Interviewer: The target is a DUF2187 domain-containing protein from Lactobacillaceae, possibly a single domain of it.

Target sequence: MAQISVGDRVKCQKNGNTDYDFYAKVEKIYENSAFVTITHYDLRDDINVAELQYRAVIALKKMKPAKPTAGEAKQLQAVSAAMLAE

Starting nanobody, numbered sequentially like the target: QVQLVESGGGSVQAGGSLRLSCAASGSSISSYLMAWFRQAPGKGREGVAVIKDTAMYSDAVKGRFTISQDNAKNTLYLQMNSLKPEDTAMYYCAATFLVYVLTLGRLIPGLAYWGQGTQVTVSS

This is the structural model for those sequences.
């Protein structure tokens, strides 16, 4: 099916880790699953993703290559500026 | 999780240069908003430089310091030129994992990882 490699951006189906689908970055690939870092999630999973420390192991069959198209670039500059301010 | 180890600190006279390194392991630095912070004795920690695709600098160091990263070596750098005594501080490498809350439409800090720091001392 879809080829998944380390560093790929993926959309993951919900499972026992979260109540909603989420987007992630692949950190490590196993035989039938991957270790991912959650990058985009539904607010209703806020406690769930915090308890996971934004990490999950997800079956490869439950993910597909995808990049979210949110306007993150403008917010990145704001977050970066905030980090530089005292 | 990412582990960060700073090196390259030391003592130098004003006007001198130093290059700090932050070696990362456990995760790729390309996944993080990478930054240098510093803390002088008796003062709060302050941001020095931040990089995620593009670099930003505090006014205090703009034009004198350069942040860069080498993803192949998984290492963050800070080139410090024209050093002043007020640059004396413990310098920390930080990796901030940013997350996007889809239903809020907001990018927020998720987790931050810190090195133990490297001392820079600039004498007049």
């Amino acid at each position: 099916m879809a080829q998944i490699s380390v560093g790929d951006r993926v959309k993951c189906q919900k499972n026992g880790n979260t109540d909603y689908d989420f987007y992630a970055k692949v950190e490590k690939i196993y035989e039938n699953s991957a270790f991912v870092t959650i990058t985009h999630y539904d607010l209703r999973d806020d406690i769930n993703v915090a308890e996971l420390q934004y990490r999950a192991v997800i079956a490869l069959k439950k993910m597909k290559p995808a990049k979210p198209t949110a306007g993150e670039a403008k917010q990145l500059q704001a977050v970066s500026a905030a980090m530089l301010a005292e | 999780q990412v582990q960060l180890v700073e090196s390259g600190g030391g003592s130098v006279q004003a006007g001198g240069s130093l290059r700090l390194s932050c070696a990362a392991s456990g995760s790729s630095i390309s996944s993080y908003l990478m930054a240098w912070f510093r803390q002088a004795p008796g003062k709060g920690r302050e941001g020095v430089a931040v990089i995620k695709d593009t670099a930003m600098y505090s006014d205090a160091v703009k034009g004198r310091f350069t942040i860069s990263q080498d993803n192949a070596k998984n290492t963050l750098y800070l080139q410090m030129n024209s050093l002043k005594p007020e640059d004396t501080a413990m310098y920390y490498c930080a990796a901030t994992f940013l997350v996007y809350v889809l239903t809020l439409g907001r990018l927020i800090p998720g987790l931050a990882y810190w090195g133990q720091g490297t001392q820079v001392t600039v004498s007049s």

Designer: The structures here are all computer models, so every effect on binding is a prediction rather than a measurement.

Interviewer: What does L107K, in the nanobody's CDR3, do?

Designer: Computed binding goes down sharply. The original leucine lies against Q75 and V79 on a target helix, and its backbone hydrogen-bonds to Q75. With lysine, the model cannot place the nanobody reliably, so there are no new contacts to interpret. A charge probably sits poorly on this partly greasy surface. The starting design remains the current lead.

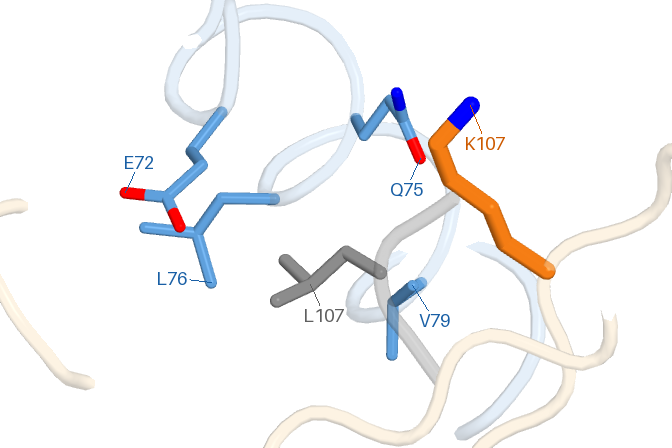
L107K, laid onto the starting design's pose near target E72, Q75, L76 and V79, with the old side chain gray, the new one orange and target residues blue. Here and below, any dashes link polar atoms that lie close in one sampled model; a bond that most other predictions lack is treated as absent in the text.

Interviewer: How about V99S/G110M, both in CDR3?

Designer: That variant is predicted to bind much worse. Serine keeps valine's contacts with target Y41 and Y54 and adds a hydrogen bond to the backbone of target I38. Methionine rests against Y54, which glycine only grazed. Although CDR1 gains hydrogen bonds, the binder's L111 loses target Q53 and Y54, and its Y113 loses a hydrogen bond to target R55. The methionine may displace its neighbours, but the two mutations cannot be judged separately.

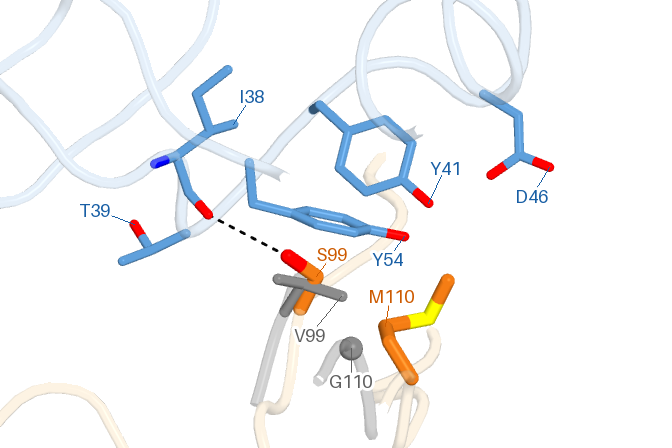
V99S/G110M, with target I38, T39, Y41, D46 and Y54.

Interviewer: What happens with L111Q, further along that loop?

Designer: Computed binding goes down. Leucine sits against target Q53 and Y54, whereas glutamine hardly reaches either. A polar amide is probably a poorer partner for the tyrosine ring than a hydrocarbon side chain.

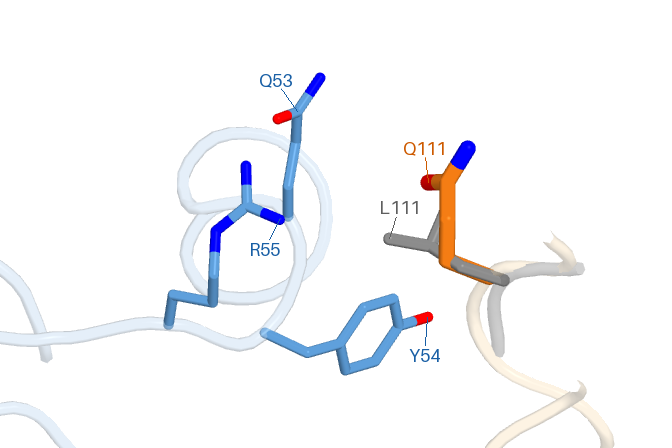
L111Q, with target Q53, Y54 and R55.

Interviewer: And L111V at the same position?

Designer: It is predicted to bind worse too. Valine keeps target Y54 but loses Q53, and the binder's Y100 comes away from target A70. Taken with the glutamine, this suggests the position needs leucine's reach as well as its nonpolar character, so L111 stays.

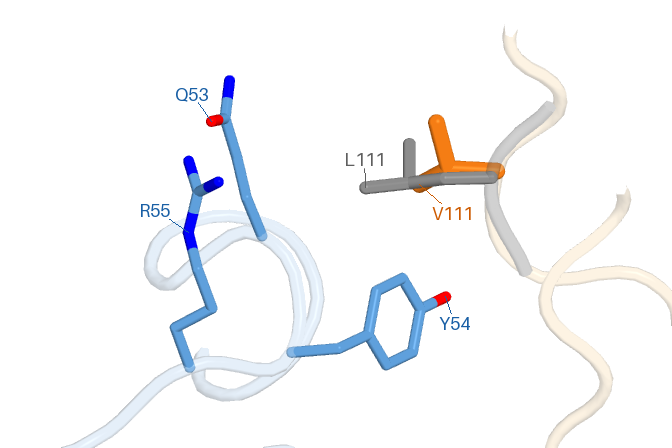
L111V, with target Q53, Y54 and R55.

Interviewer: What comes of Y100W/G110S in CDR3?

Designer: Computed binding drops. Tryptophan preserves the backbone hydrogen bonds between position 100 and target T39 and Y41, which pair the loop with a target strand. Its larger ring still meets target H40 and E72 but trades A70 for G71 and Q75. Serine makes fuller contact with target Y54 than glycine did, while binder L111 loses target Q53 and binder Y113 loses its bond to target R55. This pair alone does not show which mutation is costly.

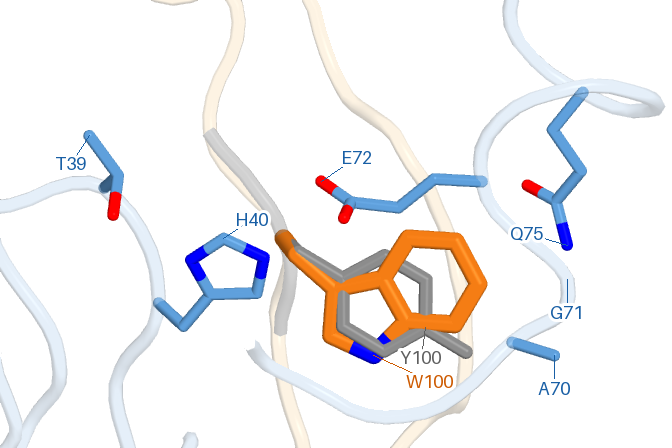
Y100W, with target T39, H40, A70, G71, E72 and Q75.

Interviewer: How does F97H/L102P, also in CDR3, fare?

Designer: It is predicted to bind worse than the current lead. Phenylalanine covers target T37, I38, T39 and Y54, while histidine retains Y54 and hydrogen-bonds to the I38 backbone. Leucine 102 lies against target Y23, H40 and Y41 and makes a backbone hydrogen bond with Y41. Proline, which has no backbone NH to donate, loses all of that and touches target D42 and R44 instead. Binder Y100 also loses its bond to target T39. The strand pairing seems to fray, and new hydrogen bonds to target R55 apparently do not compensate.

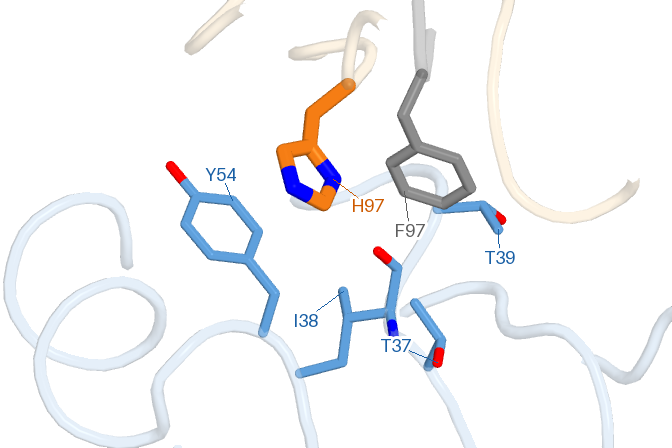
F97H, with target T37, I38, T39 and Y54.

Interviewer: What about V101I, in the middle of that stretch?

Designer: Computed binding goes up, and this variant becomes the current lead. Isoleucine touches the same target residues as valine, Y41 and L43, and binder Y100 loses target A70, so the contacts alone do not explain the gain. Plausibly the extra carbon fills the nonpolar space better while keeping the beta-branching that suits an extended backbone.

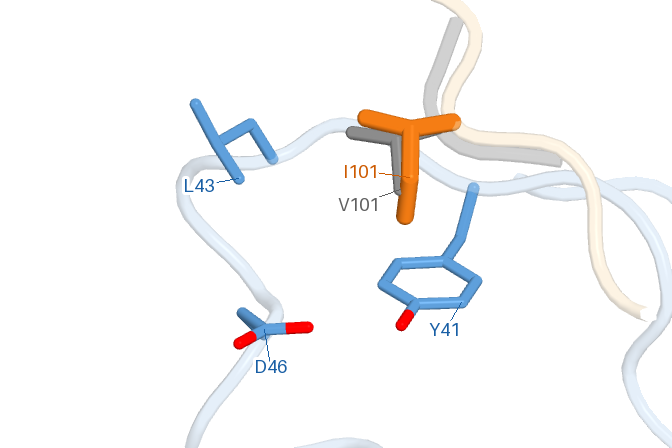
V101I, with target Y41, L43 and D46.

Interviewer: With I101 in place, what does L33I/G105R do, in CDR1 and CDR3?

Designer: The pair is predicted to bind worse. Isoleucine keeps leucine's contact with target M83 and adds L76, and arginine keeps glycine's backbone hydrogen bond to target Q75. The losses lie elsewhere: binder F97 lets go of target T37 and T39, and framework residue F37 leaves target M83, although binder T96 now meets it. The fit may shift slightly, but neither mutation can be singled out.

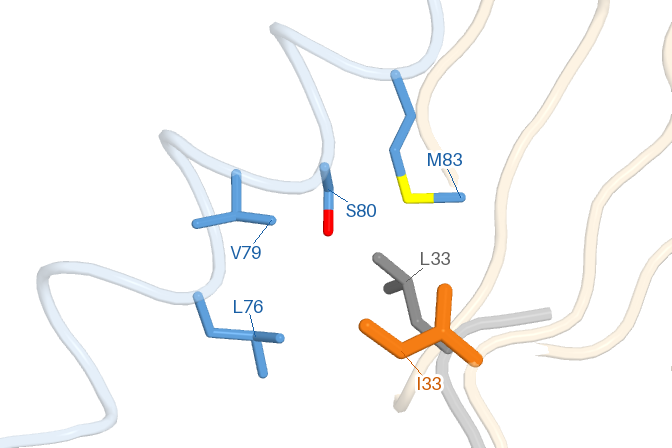
L33I, with target L76, V79, S80 and M83.

Interviewer: And T103Y, in CDR3?

Designer: Computed binding falls steeply. Threonine hydrogen-bonds to the backbone of L43 in a target loop. Tyrosine loses that bond and only brushes target D42, and the neighbouring binder L104 loses its contact with L43. The site appears to suit a short side chain that holds its hydroxyl close to the main chain.

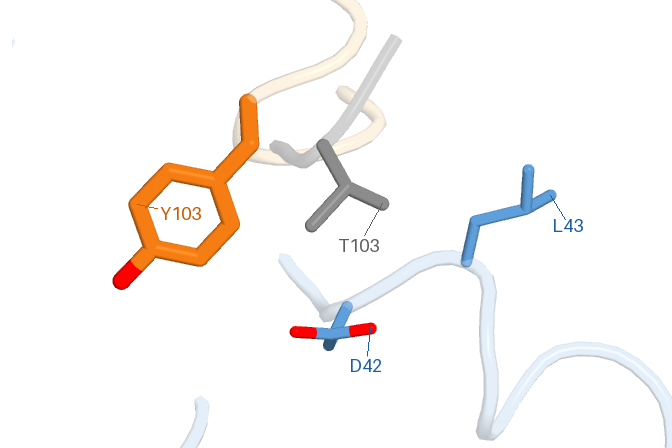
T103Y, with target D42 and L43.

Interviewer: What is the prediction for T103R/L107Q?

Designer: It should bind much worse, according to the model. Arginine also gives up the hydrogen bond to target L43, lying against D42 and bringing its positive charge close to target R44. Glutamine keeps the backbone bond to target Q75 and reaches E72, but loses leucine's nonpolar contacts with L76 and V79. Binder F97, Y100 and L102 shed contacts too. Either mutation could hurt, and each echoes the earlier result at its position.

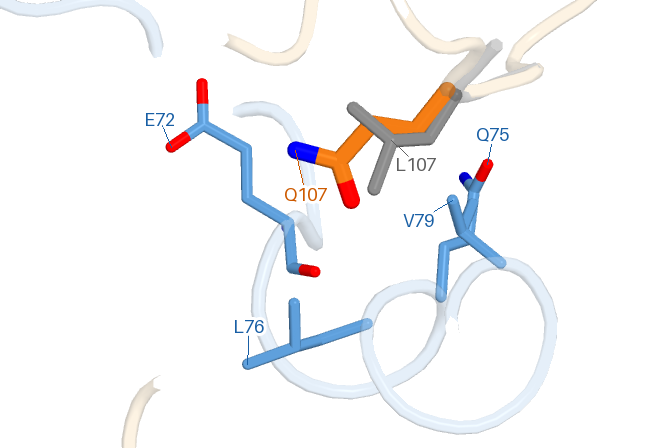
L107Q, with target E72, Q75, L76 and V79.

Interviewer: How about T96I/L107M, both in CDR3?

Designer: This variant is predicted to bind better and becomes the current lead, with I101 retained. Isoleucine settles against target M83, which threonine scarcely reached. Methionine keeps leucine's contacts with target Q75, L76 and V79, along with the backbone bond, and extends to E72. Binder P109 gains M83 and binder Y100 gains Q75, while binder F37 loses M83 and binder G105 loses its bond to Q75. Fuller nonpolar coverage of the helix is a likely explanation, though the credit belongs to the pair.

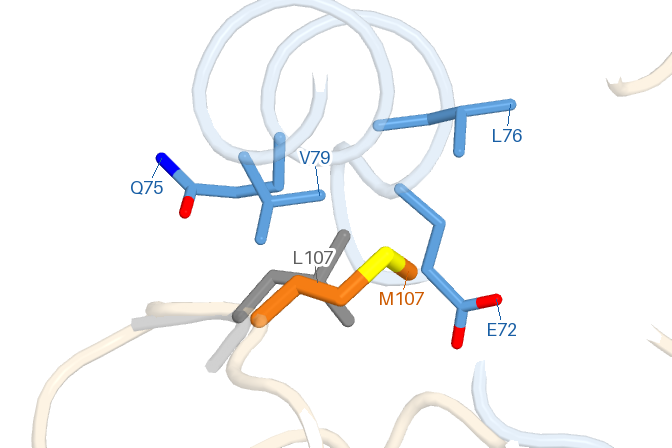
L107M, with target E72, Q75, L76 and V79.

Interviewer: What does Y113D do, at the end of CDR3?

Designer: Computed binding is essentially unchanged, so the current lead keeps its tyrosine. The hydrogen bond to target R55 disappears, and aspartate finds no lasting partner despite its opposite charge. Binder P109 loses target V79, while binder E46 is no longer close to the like-charged target E86. Either the bond to R55 matters little or these changes offset one another.

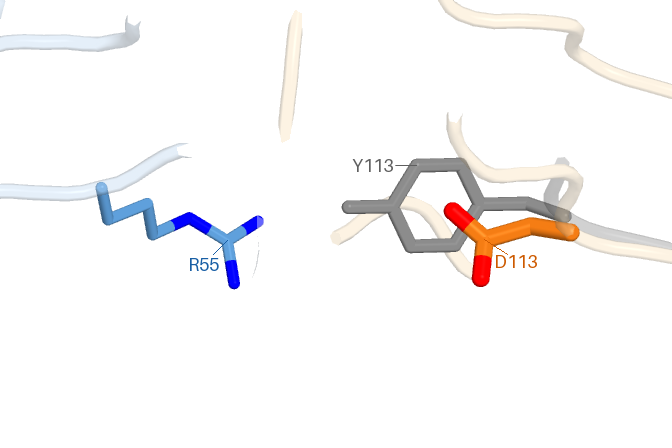
Y113D, with target R55.

Interviewer: And L33D, in CDR1?

Designer: Computed binding goes down a long way. Leucine contacts target M83, whereas aspartate loses it and only skims L76. Binder V50 also loses target S80, and binder P109 loses target V79. A carboxylate beside this greasy helix face would probably give up water without finding a partner to replace it.

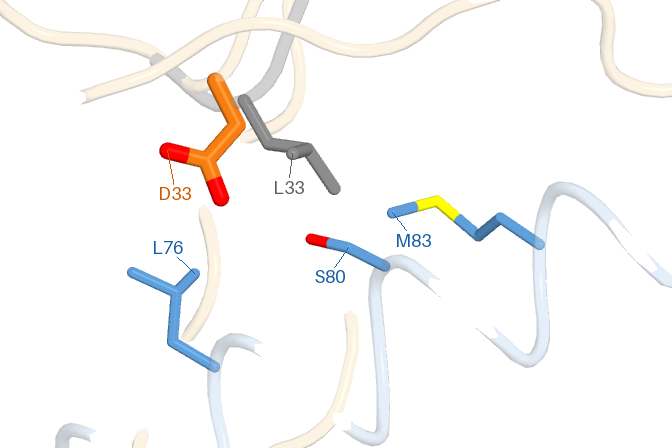
L33D, with target L76, S80 and M83.

Interviewer: What happens with G105E/G110S, replacing two CDR3 glycines?

Designer: It is predicted to bind better, and both mutations join the current lead. Glutamate, like the glycine before it, makes only marginal contact with target Q75, while serine now rests against target Y54. Binder Y100 gains target T69, and binder L98 and P109 lose target V79. Replacing glycines may steady the loop, but the contacts do not settle the cause. G110S also appeared with Y100W in a variant predicted to bind worse, so it is no guarantee of a gain.

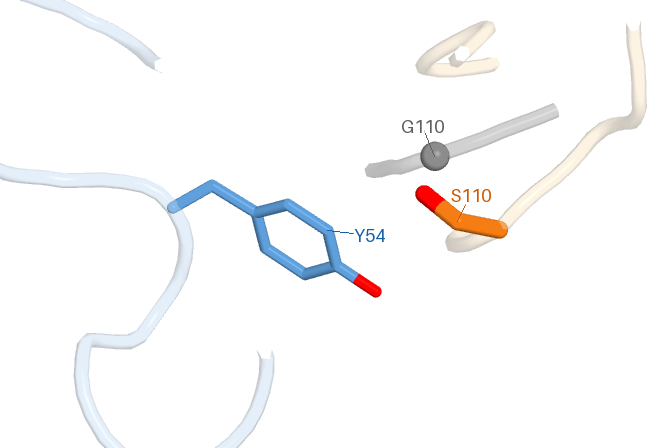
G110S, with target Y54.

Interviewer: How does F97L/I101L compare?

Designer: Computed binding declines. Each leucine keeps its predecessor's target partners, T37 and Y54 at position 97 and Y41 and L43 at 101. However, binder T103 loses its hydrogen bond to target L43, binder Y100 loses target Q75, and CDR1 rearranges its hydrogen bonds. Side-chain shape may matter here, through the flat ring at 97, the beta-branch at 101 or both.

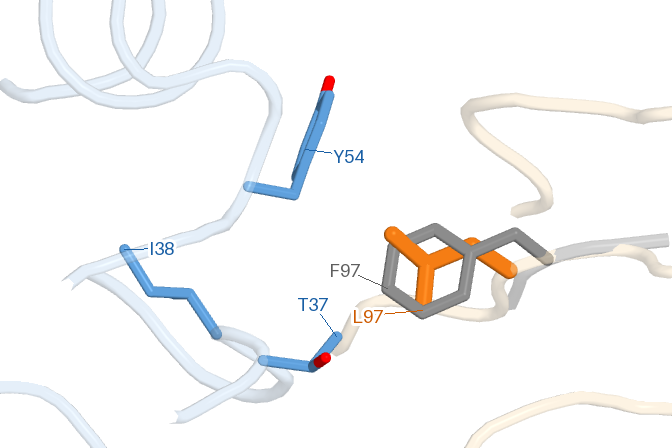
F97L, with target T37, I38 and Y54.

Interviewer: And F97M/L104A?

Designer: That pair is predicted to bind worse. Methionine keeps target Y54 but loses phenylalanine's contact with T37, and alanine no longer reaches target L43 as leucine did. Binder Q1 picks up target R55, which apparently cannot make up for the lost nonpolar contact. Either mutation or both could be responsible.

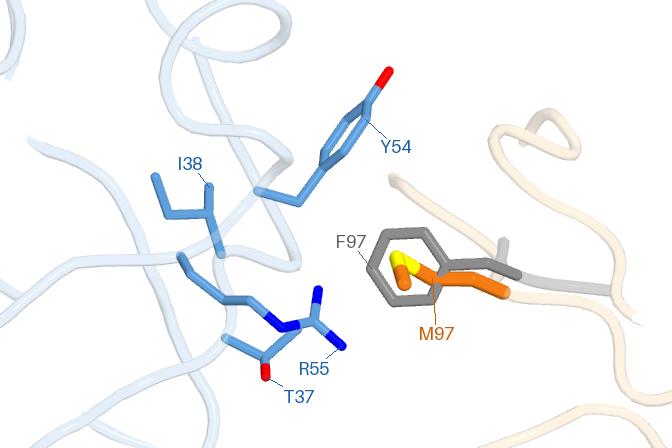
F97M, with target T37, I38, Y54 and R55.

Interviewer: What about K52Y, in CDR2?

Designer: Computed binding goes down. Lysine and tyrosine both lie against target L76, and no other contact changes, so the contacts offer no explanation. The lysine stays.

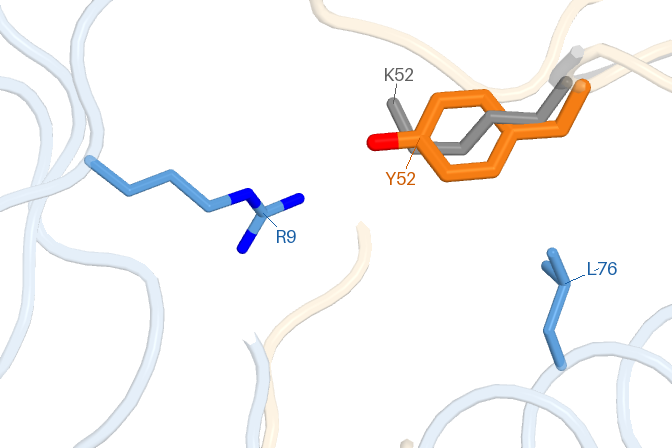
K52Y, with target R9 and L76.

Interviewer: Which design comes out best overall?

Designer: The one carrying T96I/V101I/G105E/L107M/G110S. It is predicted to bind much better than the starting nanobody, and its interface is modelled with confidence.

Its sequence is: QVQLVESGGGSVQAGGSLRLSCAASGSSISSYLMAWFRQAPGKGREGVAVIKDTAMYSDAVKGRFTISQDNAKNTLYLQMNSLKPEDTAMYYCAAIFLVYILTLERMIPSLAYWGQGTQVTVSS

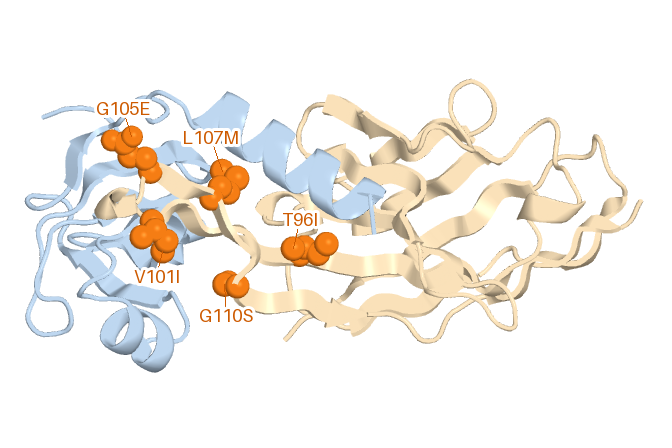
The whole final complex, with the target pale blue, the binder pale orange and the side chains that differ from the start as orange spheres.

Interviewer: So what does this target want from a binder?

Designer: The predictions favor a CDR3 that pairs with the target's strand while also covering its helix. Binder Y100 and L102 supply the backbone hydrogen bonds to target T39 and Y41. Around them, the models prefer isoleucine at 101 against target Y41 and L43, and threonine at 103 to bond with the L43 backbone. Binder L111 suits target Y54, and F97 and L104 look worth keeping, although both were changed only in pairs.

On the helix, the predictions favor nonpolar side chains: binder I96 against target M83, M107 across target L76 and V79, and leucine retained at 33. Binder V50, K52 and M56 complete that face. The best design also has E105 and S110, which are supported only together, while position 113 appears more tolerant.

The predictions argue against charge at 33, charged or polar residues at 107, long or bulky ones at 103, shorter or polar ones at 111, tyrosine at 52 and probably proline within the paired strand. Extra hydrogen bonds do not improve computed binding in the variants where the surrounding nonpolar contacts are lost.